The target is a TolC family protein from Gammaproteobacteria.

Target sequence: RLTLAANVAKAYSDLGQAHIVRDLASDDLKRTRQMLDLGKRRLSSGIDSQYQYQQTESLEASSQSQLIDAEKHLSSAKIALAVLLGKGPDRG

Starting minibinder sequence: SEEIIKELEQDVKNFEKIQDKVKERLKQAEQEKKAIEASGDKSPDAKEHLAITKKFIKDYKKLLKAIDELKKELKKVIKALKKALAEESQ

The two are predicted to dock like this:
Amino acid sequence: RLTLAANVAKAYSDLGQAHIVRDLASDDLKRTRQMLDLGKRRLSSGIDSQYQYQQTESLEASSQSQLIDAEKHLSSAKIALAVLLGKGPDRG
Amino acid sequence: SEEIIKELEQDVKNFEKIQDKVKERLKQAEQEKKAIEASGDKSPDAKEHLAITKKFIKDYKKLLKAIDELKKELKKVIKALKKALAEESQ
Repeated sequence: RLTLAANVAKAYSDLGQAHIVRDLASDDLKRTRQMLDLGKRRLSSGIDSQYQYQQTESLEASSQSQLIDAEKHLSSAKIALAVLLGKGPDRG
Repeated sequence: SEEIIKELEQDVKNFEKIQDKVKERLKQAEQEKKAIEASGDKSPDAKEHLAITKKFIKDYKKLLKAIDELKKELKKVIKALKKALAEESQ
């Protein structure tokens, strides 16, 4: 009863956190890709150095890795909540 | 159940840590916007850079609002669980 309600609340909190982390990673990736496109044009025009462009590429790779991890955690949180709800008190 | 409630209280703190991270990114984005505007650079690349930065600011503000709403909701749930636990002990 109360223990199940608390466990459901915890799973829901974990899901909420996973959603927020995924949204942050998605926003970071989107911005990084927009800046990478801009950086390609600036590099060809001589405005940015090759070093600055490579830093942006590295950031894009890191941002994509973070999004992949966040999507995995979000999927796991959804599964964990679904499993817990399948074990509801009417199973007894 | 007291242990799970304690974990939920830690989750509120974790949301606050994420919120602080987003606030710092927002601060940096607003400083970048200011620098672009102050530069007087009206080239297409500078305008695009400014537009990207403004969008990023908007997205971070939206995320901060979502975090704040989740944090408030979680605090209400914690309060309800604590009340139910106290009533069960009577």

All structures and binding outcomes described here come from computation, and none has been measured experimentally.

## Trial 1: L70M

With L70M, in the binder's second helix, predicted binding is essentially unchanged. Leucine lies against target G16 and I20, while methionine keeps G16 and trades I20 for Y12. Binder F15 picks up I20, so the hydrophobic cover seems merely redistributed. The starting design remains the parent sequence.

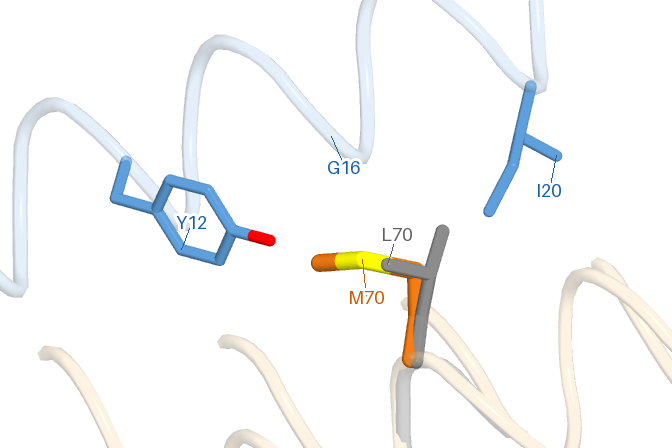
Binder substitution L70M near target Y12, G16 and I20, with the old side chain gray, the new one orange and target residues blue. The close-ups each come from a single predicted structure, whose polar contacts are dashed; the text follows the consensus of the predictions, so the two can differ.

## Trial 2: R25H

R25H, in the first helix, makes no real difference to predicted binding. Arginine rests on target L24 and forms a salt bridge with D28, whereas the shorter histidine only grazes them. That ion pair appears dispensable on its own, though the parent sequence keeps it.

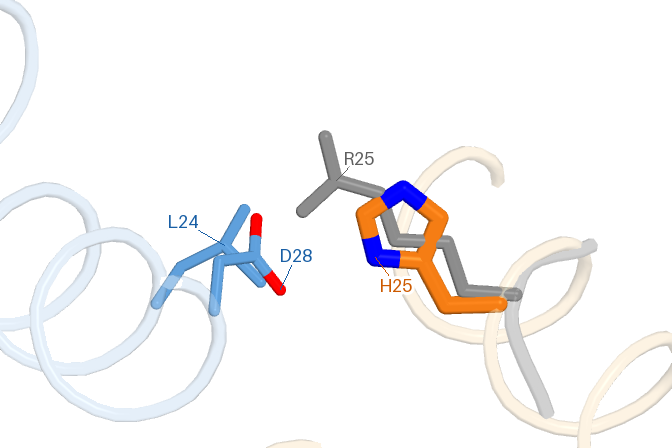
R25H beside target L24 and D28.

## Trial 3: H49L

Predicted binding stays level after H49L, in the second helix. Histidine touches target M35 and L38, but leucine reaches only L38, and binder I52 also loses M35. A more hydrophobic side chain brings no evident gain here, and it is not kept.

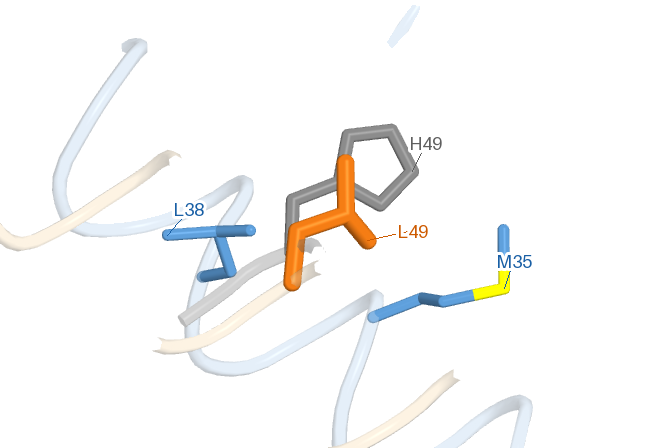
H49L with target M35 and L38.

## Trial 4: D59R

D59R, midway along the second helix, improves predicted binding. The original aspartate sits close to target D27, one negative charge against another. Arginine lies along D27 and forms a salt bridge with it, although it also approaches the positive target K30. Nearby, binder F56 gains contact with target Q34, and binder L63 with target D23. Relief of the acid-to-acid repulsion is a likely cause, and this design becomes the parent sequence.

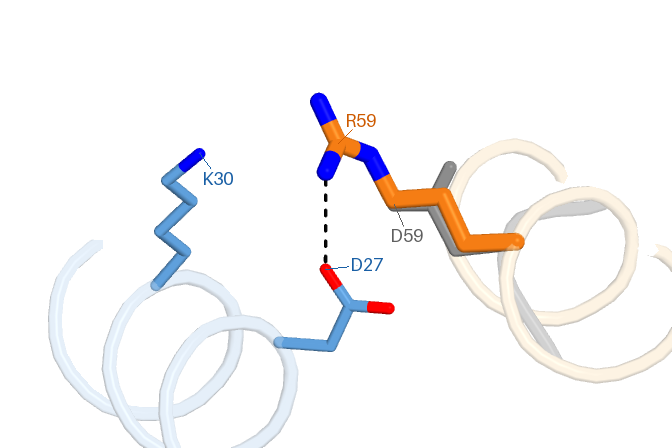
D59R next to target D27 and K30.

## Trial 5: D11R, R59K, L81R

Together, D11R, R59K and L81R leave predicted binding about where it was. In the first helix, binder R11 exchanges the aspartate's salt bridge to target K10 for one to D14, and hydrogen bonds to target S13 and Q17. Binder R81 hydrogen bonds to the backbone of target L2, while binder L85 loses its contact there.

Binder K59 still touches target D27 but has no salt bridge. This hints that removing the acid matters more than forming the pair, though the other substitutions could mask a cost. None is carried forward.

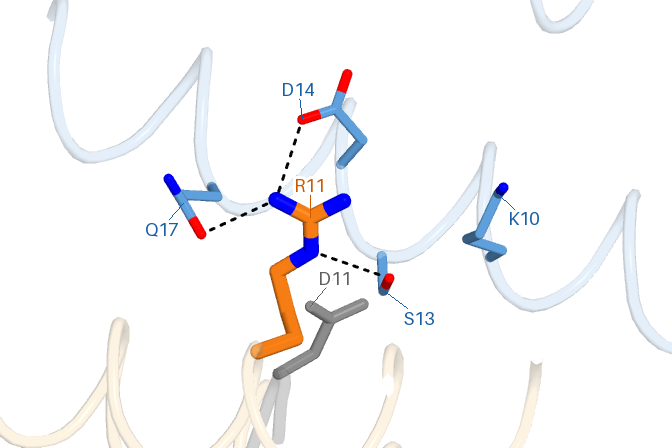
D11R among target K10, S13, D14 and Q17.

## Trial 6: K55E

Reversing a second-helix charge with K55E has little effect on predicted binding. Lysine only brushes target Q34 and glutamate makes no lasting contact, so the position seems too peripheral for its charge to count. Lysine stays.

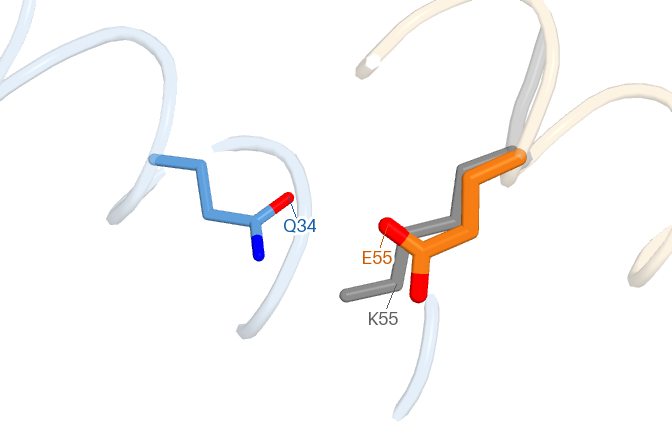
K55E near target Q34.

## Trial 7: I4V, K21R, E73S

For I4V, K21R and E73S combined, predicted binding is effectively unchanged. Near the binder's N-terminus, valine meets target A6 just as isoleucine does. Binder R21 has a looser hold on target L24 than the lysine, and binder position 73 makes no steady contact in either form. The parent sequence stands.

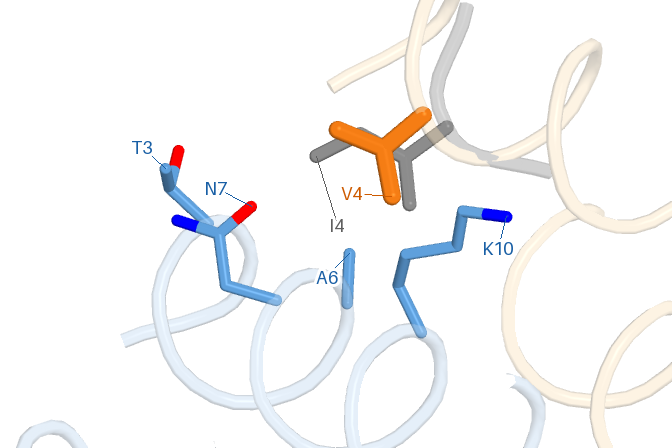
I4V with target T3, A6, N7 and K10.

## Trial 8: E87A

E87A, near the binder's C-terminus, leaves predicted binding much the same. Neither side chain engages the target, which probably explains the indifference. The substitution is not retained.

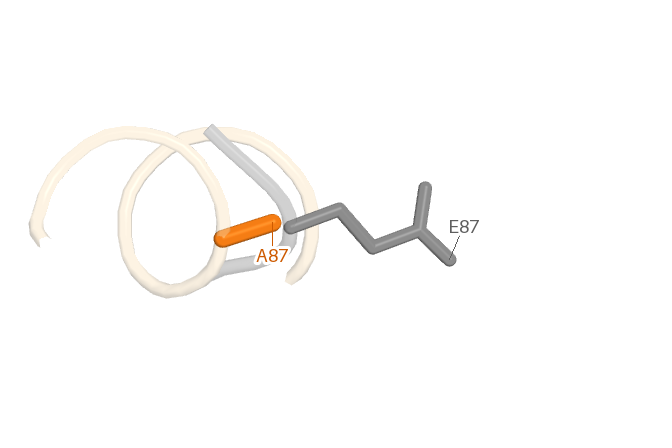
E87A, with no target residue close enough to be drawn.

## Trial 9: L81G

Predicted binding holds steady with L81G, late in the second helix. Leucine covers target A5 and A6, while glycine touches nothing, and the hydrogen bond from binder S1 to target T3 also disappears. Since glycine also tends to destabilize helices, this tolerance suggests that this end of the interface contributes little. Leucine stays.

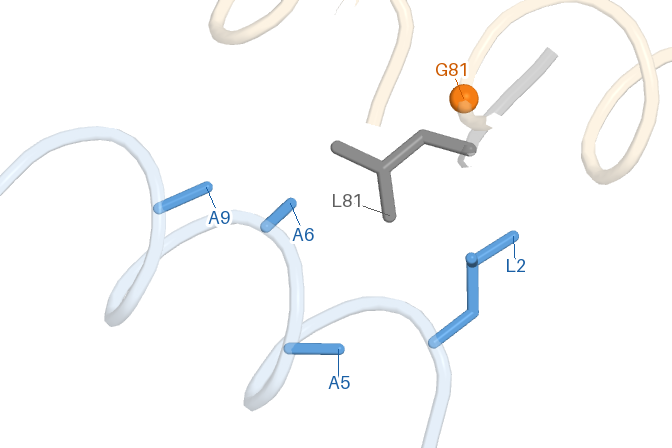
L81G opposite target L2, A5, A6 and A9.

## Trial 10: D11Y, F56I, L63F

The combination of D11Y, F56I and L63F produces no appreciable shift in predicted binding. Binder Y11 gives up the salt bridge to target K10 and hydrogen bonds to D14. In the second helix, I56 keeps target D27 and R31 but loses K30 and Q34, while the larger F63 adds target D27 to the leucine's contacts. Gains and losses may cancel, and the parent sequence is kept.

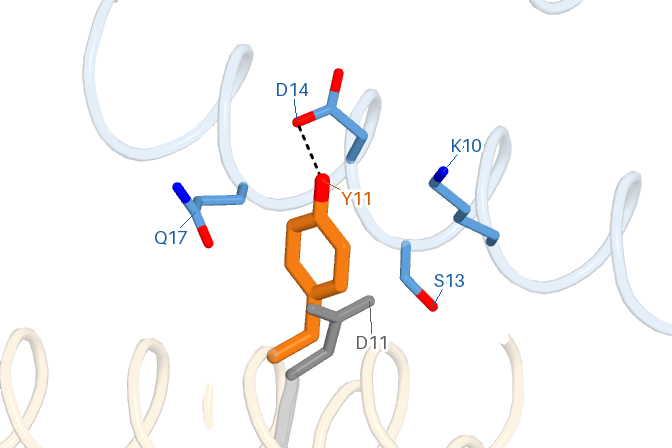
D11Y facing target K10, S13, D14 and Q17.

## Trial 11: R25Q, I52R, F56H

With R25Q, I52R and F56H, predicted binding is reduced. Binder Q25 lacks the salt bridge to target D28. In the second helix, R52 keeps target Q34 but loses M35, and H56 makes hydrogen bonds to target D27 and Q34 in place of some of the phenylalanine's packing. Binder D45 and H49 both let go of target L38, and H49 of M35 too.

Because the D28 bridge is expendable in trial 2, the likelier cause is polar side chains loosening the packing around target M35 and L38. No single substitution can be blamed, and all are dropped.

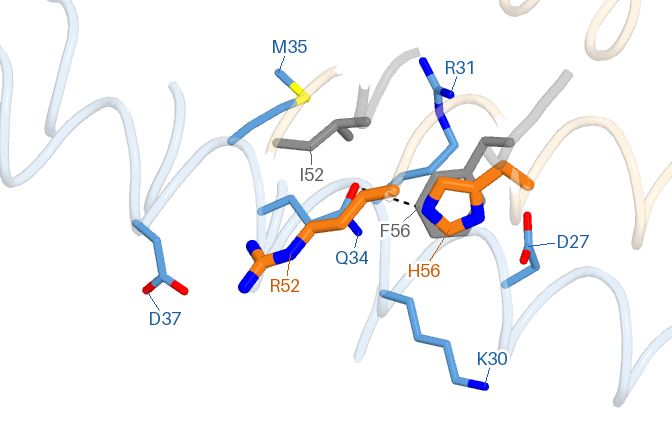
F56H and I52R with target D27, K30, R31, Q34, M35 and D37.

## Trial 12: I18F, K21Q, I36L

I18F, K21Q and I36L, all in the first helix, leave predicted binding practically unchanged. Binder F18 adds target I20 to the isoleucine's contacts with Q17 and V21, but binder L63 loses I20, so the ring may simply take a neighbor's place. Binder Q21 hardly reaches target L24, and binder position 36 stays out of contact. None is adopted.

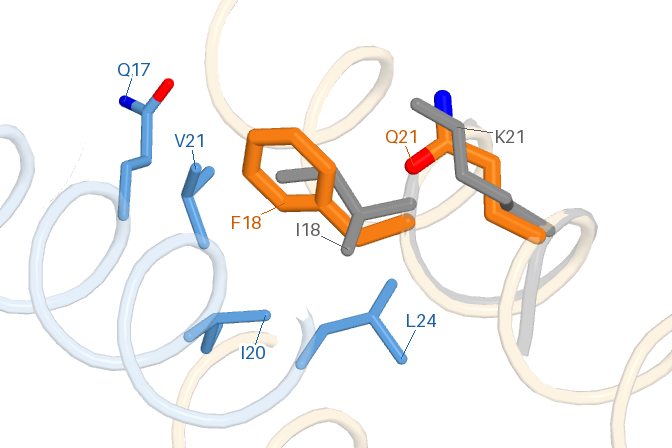
I18F and K21Q along target Q17, I20, V21 and L24.

## Trial 13: F15Y, I18N, D45T

Predicted binding is again about the same with F15Y, I18N and D45T. Binder Y15 preserves the ring's packing on target G16 and Q17 and adds hydrogen bonding, including to the backbone of target S13. Binder N18 largely withdraws from target Q17 and V21. Early in the second helix, T45 keeps target L38 and hydrogen bonds to R42. The new polar contacts may only offset the lost packing, and the parent sequence stays.

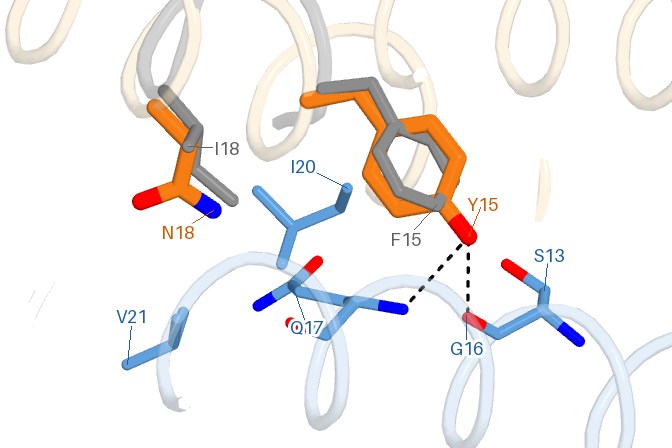
F15Y and I18N with target S13, G16, Q17, I20 and V21.

## Trial 14: D45L, I67T, V77T

D45L, I67T and V77T, all in the second helix, give improved predicted binding. Where aspartate touches only target L38, binder L45 also lies against R41 and R42, whose long aliphatic stems can offer a greasy surface. Binder E48 gains contact with target L38 as well. Binder T67 retreats from target I20, which binder I18 now reaches, and T77, like the valine, only skims target A9.

The contacts point to L45, but it is never tested alone, so the credit belongs to the set. All three enter the parent sequence.

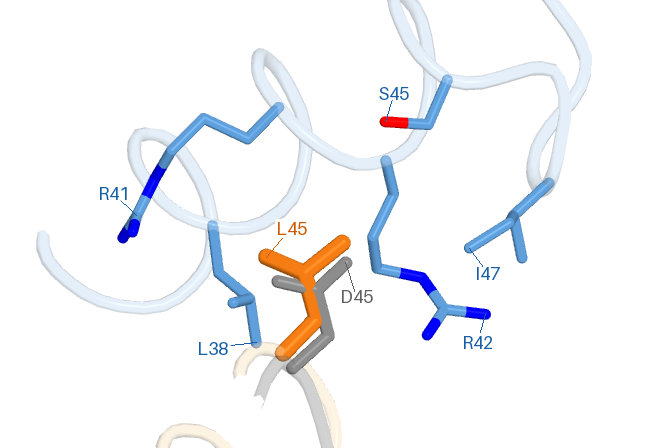
D45L among target L38, R41, R42, S45 and I47.

## Trial 15: E7D, E32W, E48H

E7D, E32W and E48H together reduce predicted binding. Binder D7 still touches target K10. Late in the first helix, W32 loses the glutamate's salt bridge to target R31 and finds no replacement. Binder H48 keeps target L38 and avoids the like charge of target D37, but forfeits the bridge to R41. Leaving these arginines without their acidic partners plausibly explains the decline, though the effects cannot be separated. The glutamates stay.

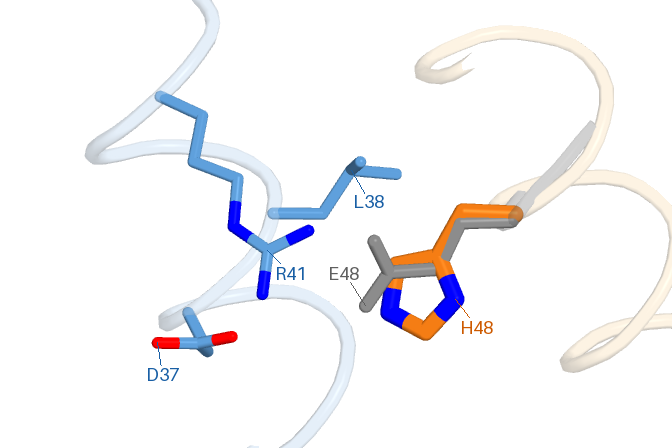
E48H beside target D37, L38 and R41.

## Trial 16: I18L

I18L, in the first helix, barely moves predicted binding. Leucine holds target I20 and V21 but gives up Q17, while binder K21 and L74 regain target L24 and S13, respectively. Either isomer seems to serve, and isoleucine remains.

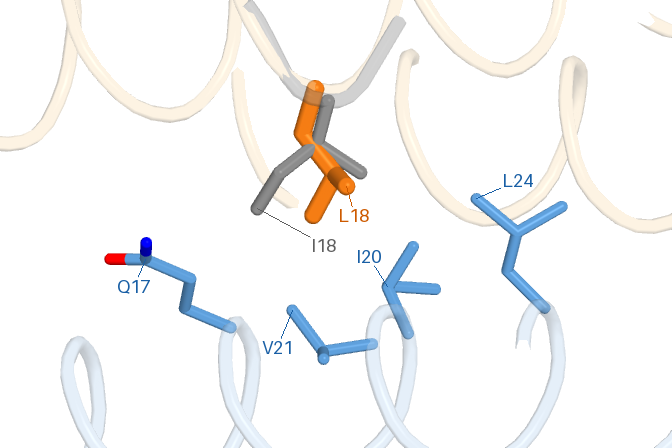
I18L opposite target Q17, I20, V21 and L24.

## Trial 17: I18V, V22I, L81F

After I18V, V22I and L81F, predicted binding is essentially unchanged. The smaller binder V18 reaches only target V21, and binder I22 meets target L24 as the valine does. Binder F81 spreads beyond target A5 and A6 to L2 and A9, but binder S1 and E88 lose their contacts nearby. Extra bulk at this end shows no net benefit, and the set is not kept.

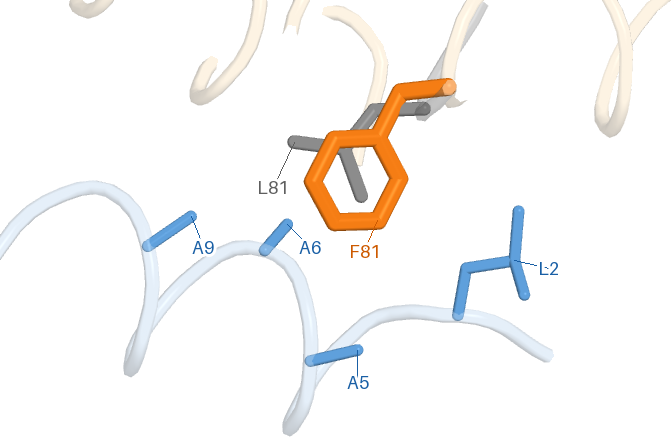
L81F over target L2, A5, A6 and A9.

## The resulting design

The best design is the one from trial 14, carrying D45L, D59R, I67T and V77T. Its predicted binding is improved over the start, and its interface is modelled with confidence.

Final sequence: SEEIIKELEQDVKNFEKIQDKVKERLKQAEQEKKAIEASGDKSPLAKEHLAITKKFIKRYKKLLKATDELKKELKKTIKALKKALAEESQ

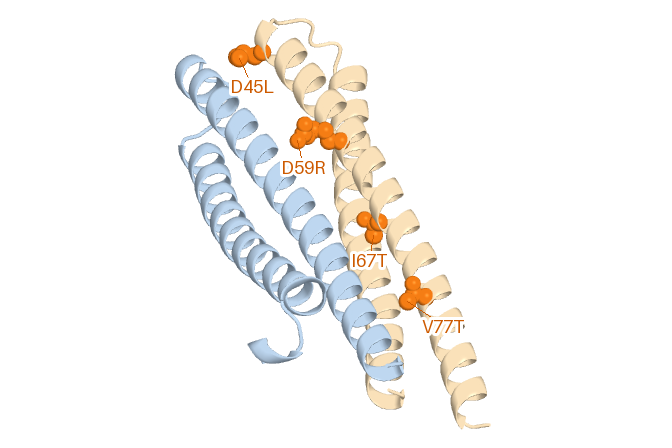
The whole final complex, with the target pale blue, the binder pale orange and side chains that differ from the start as orange spheres.

## What this target wants

The predictions are most sensitive along the target stretch from D27 to R42. They favor a basic residue at binder position 59, opposite target D27, which is the only gain traced to a single substitution. On evidence from combined substitutions, they also favor leucine at binder 45 against target L38, R41 and R42, hydrophobic side chains at binder 52 and 56, and glutamates at binder 32 and 48 to pair with target R31 and R41.

Binder F15, I18, L63 and L70 cover the target surface from G16 to L24, where hydrophobic replacements are tolerated without predicted gain. Binder positions 11, 25, 55, 81 and 87 also appear permissive.

The predictions argue against an acid facing target D27, against making binder 52 and 56 polar together, and against stripping the acidic partners from both target R31 and R41.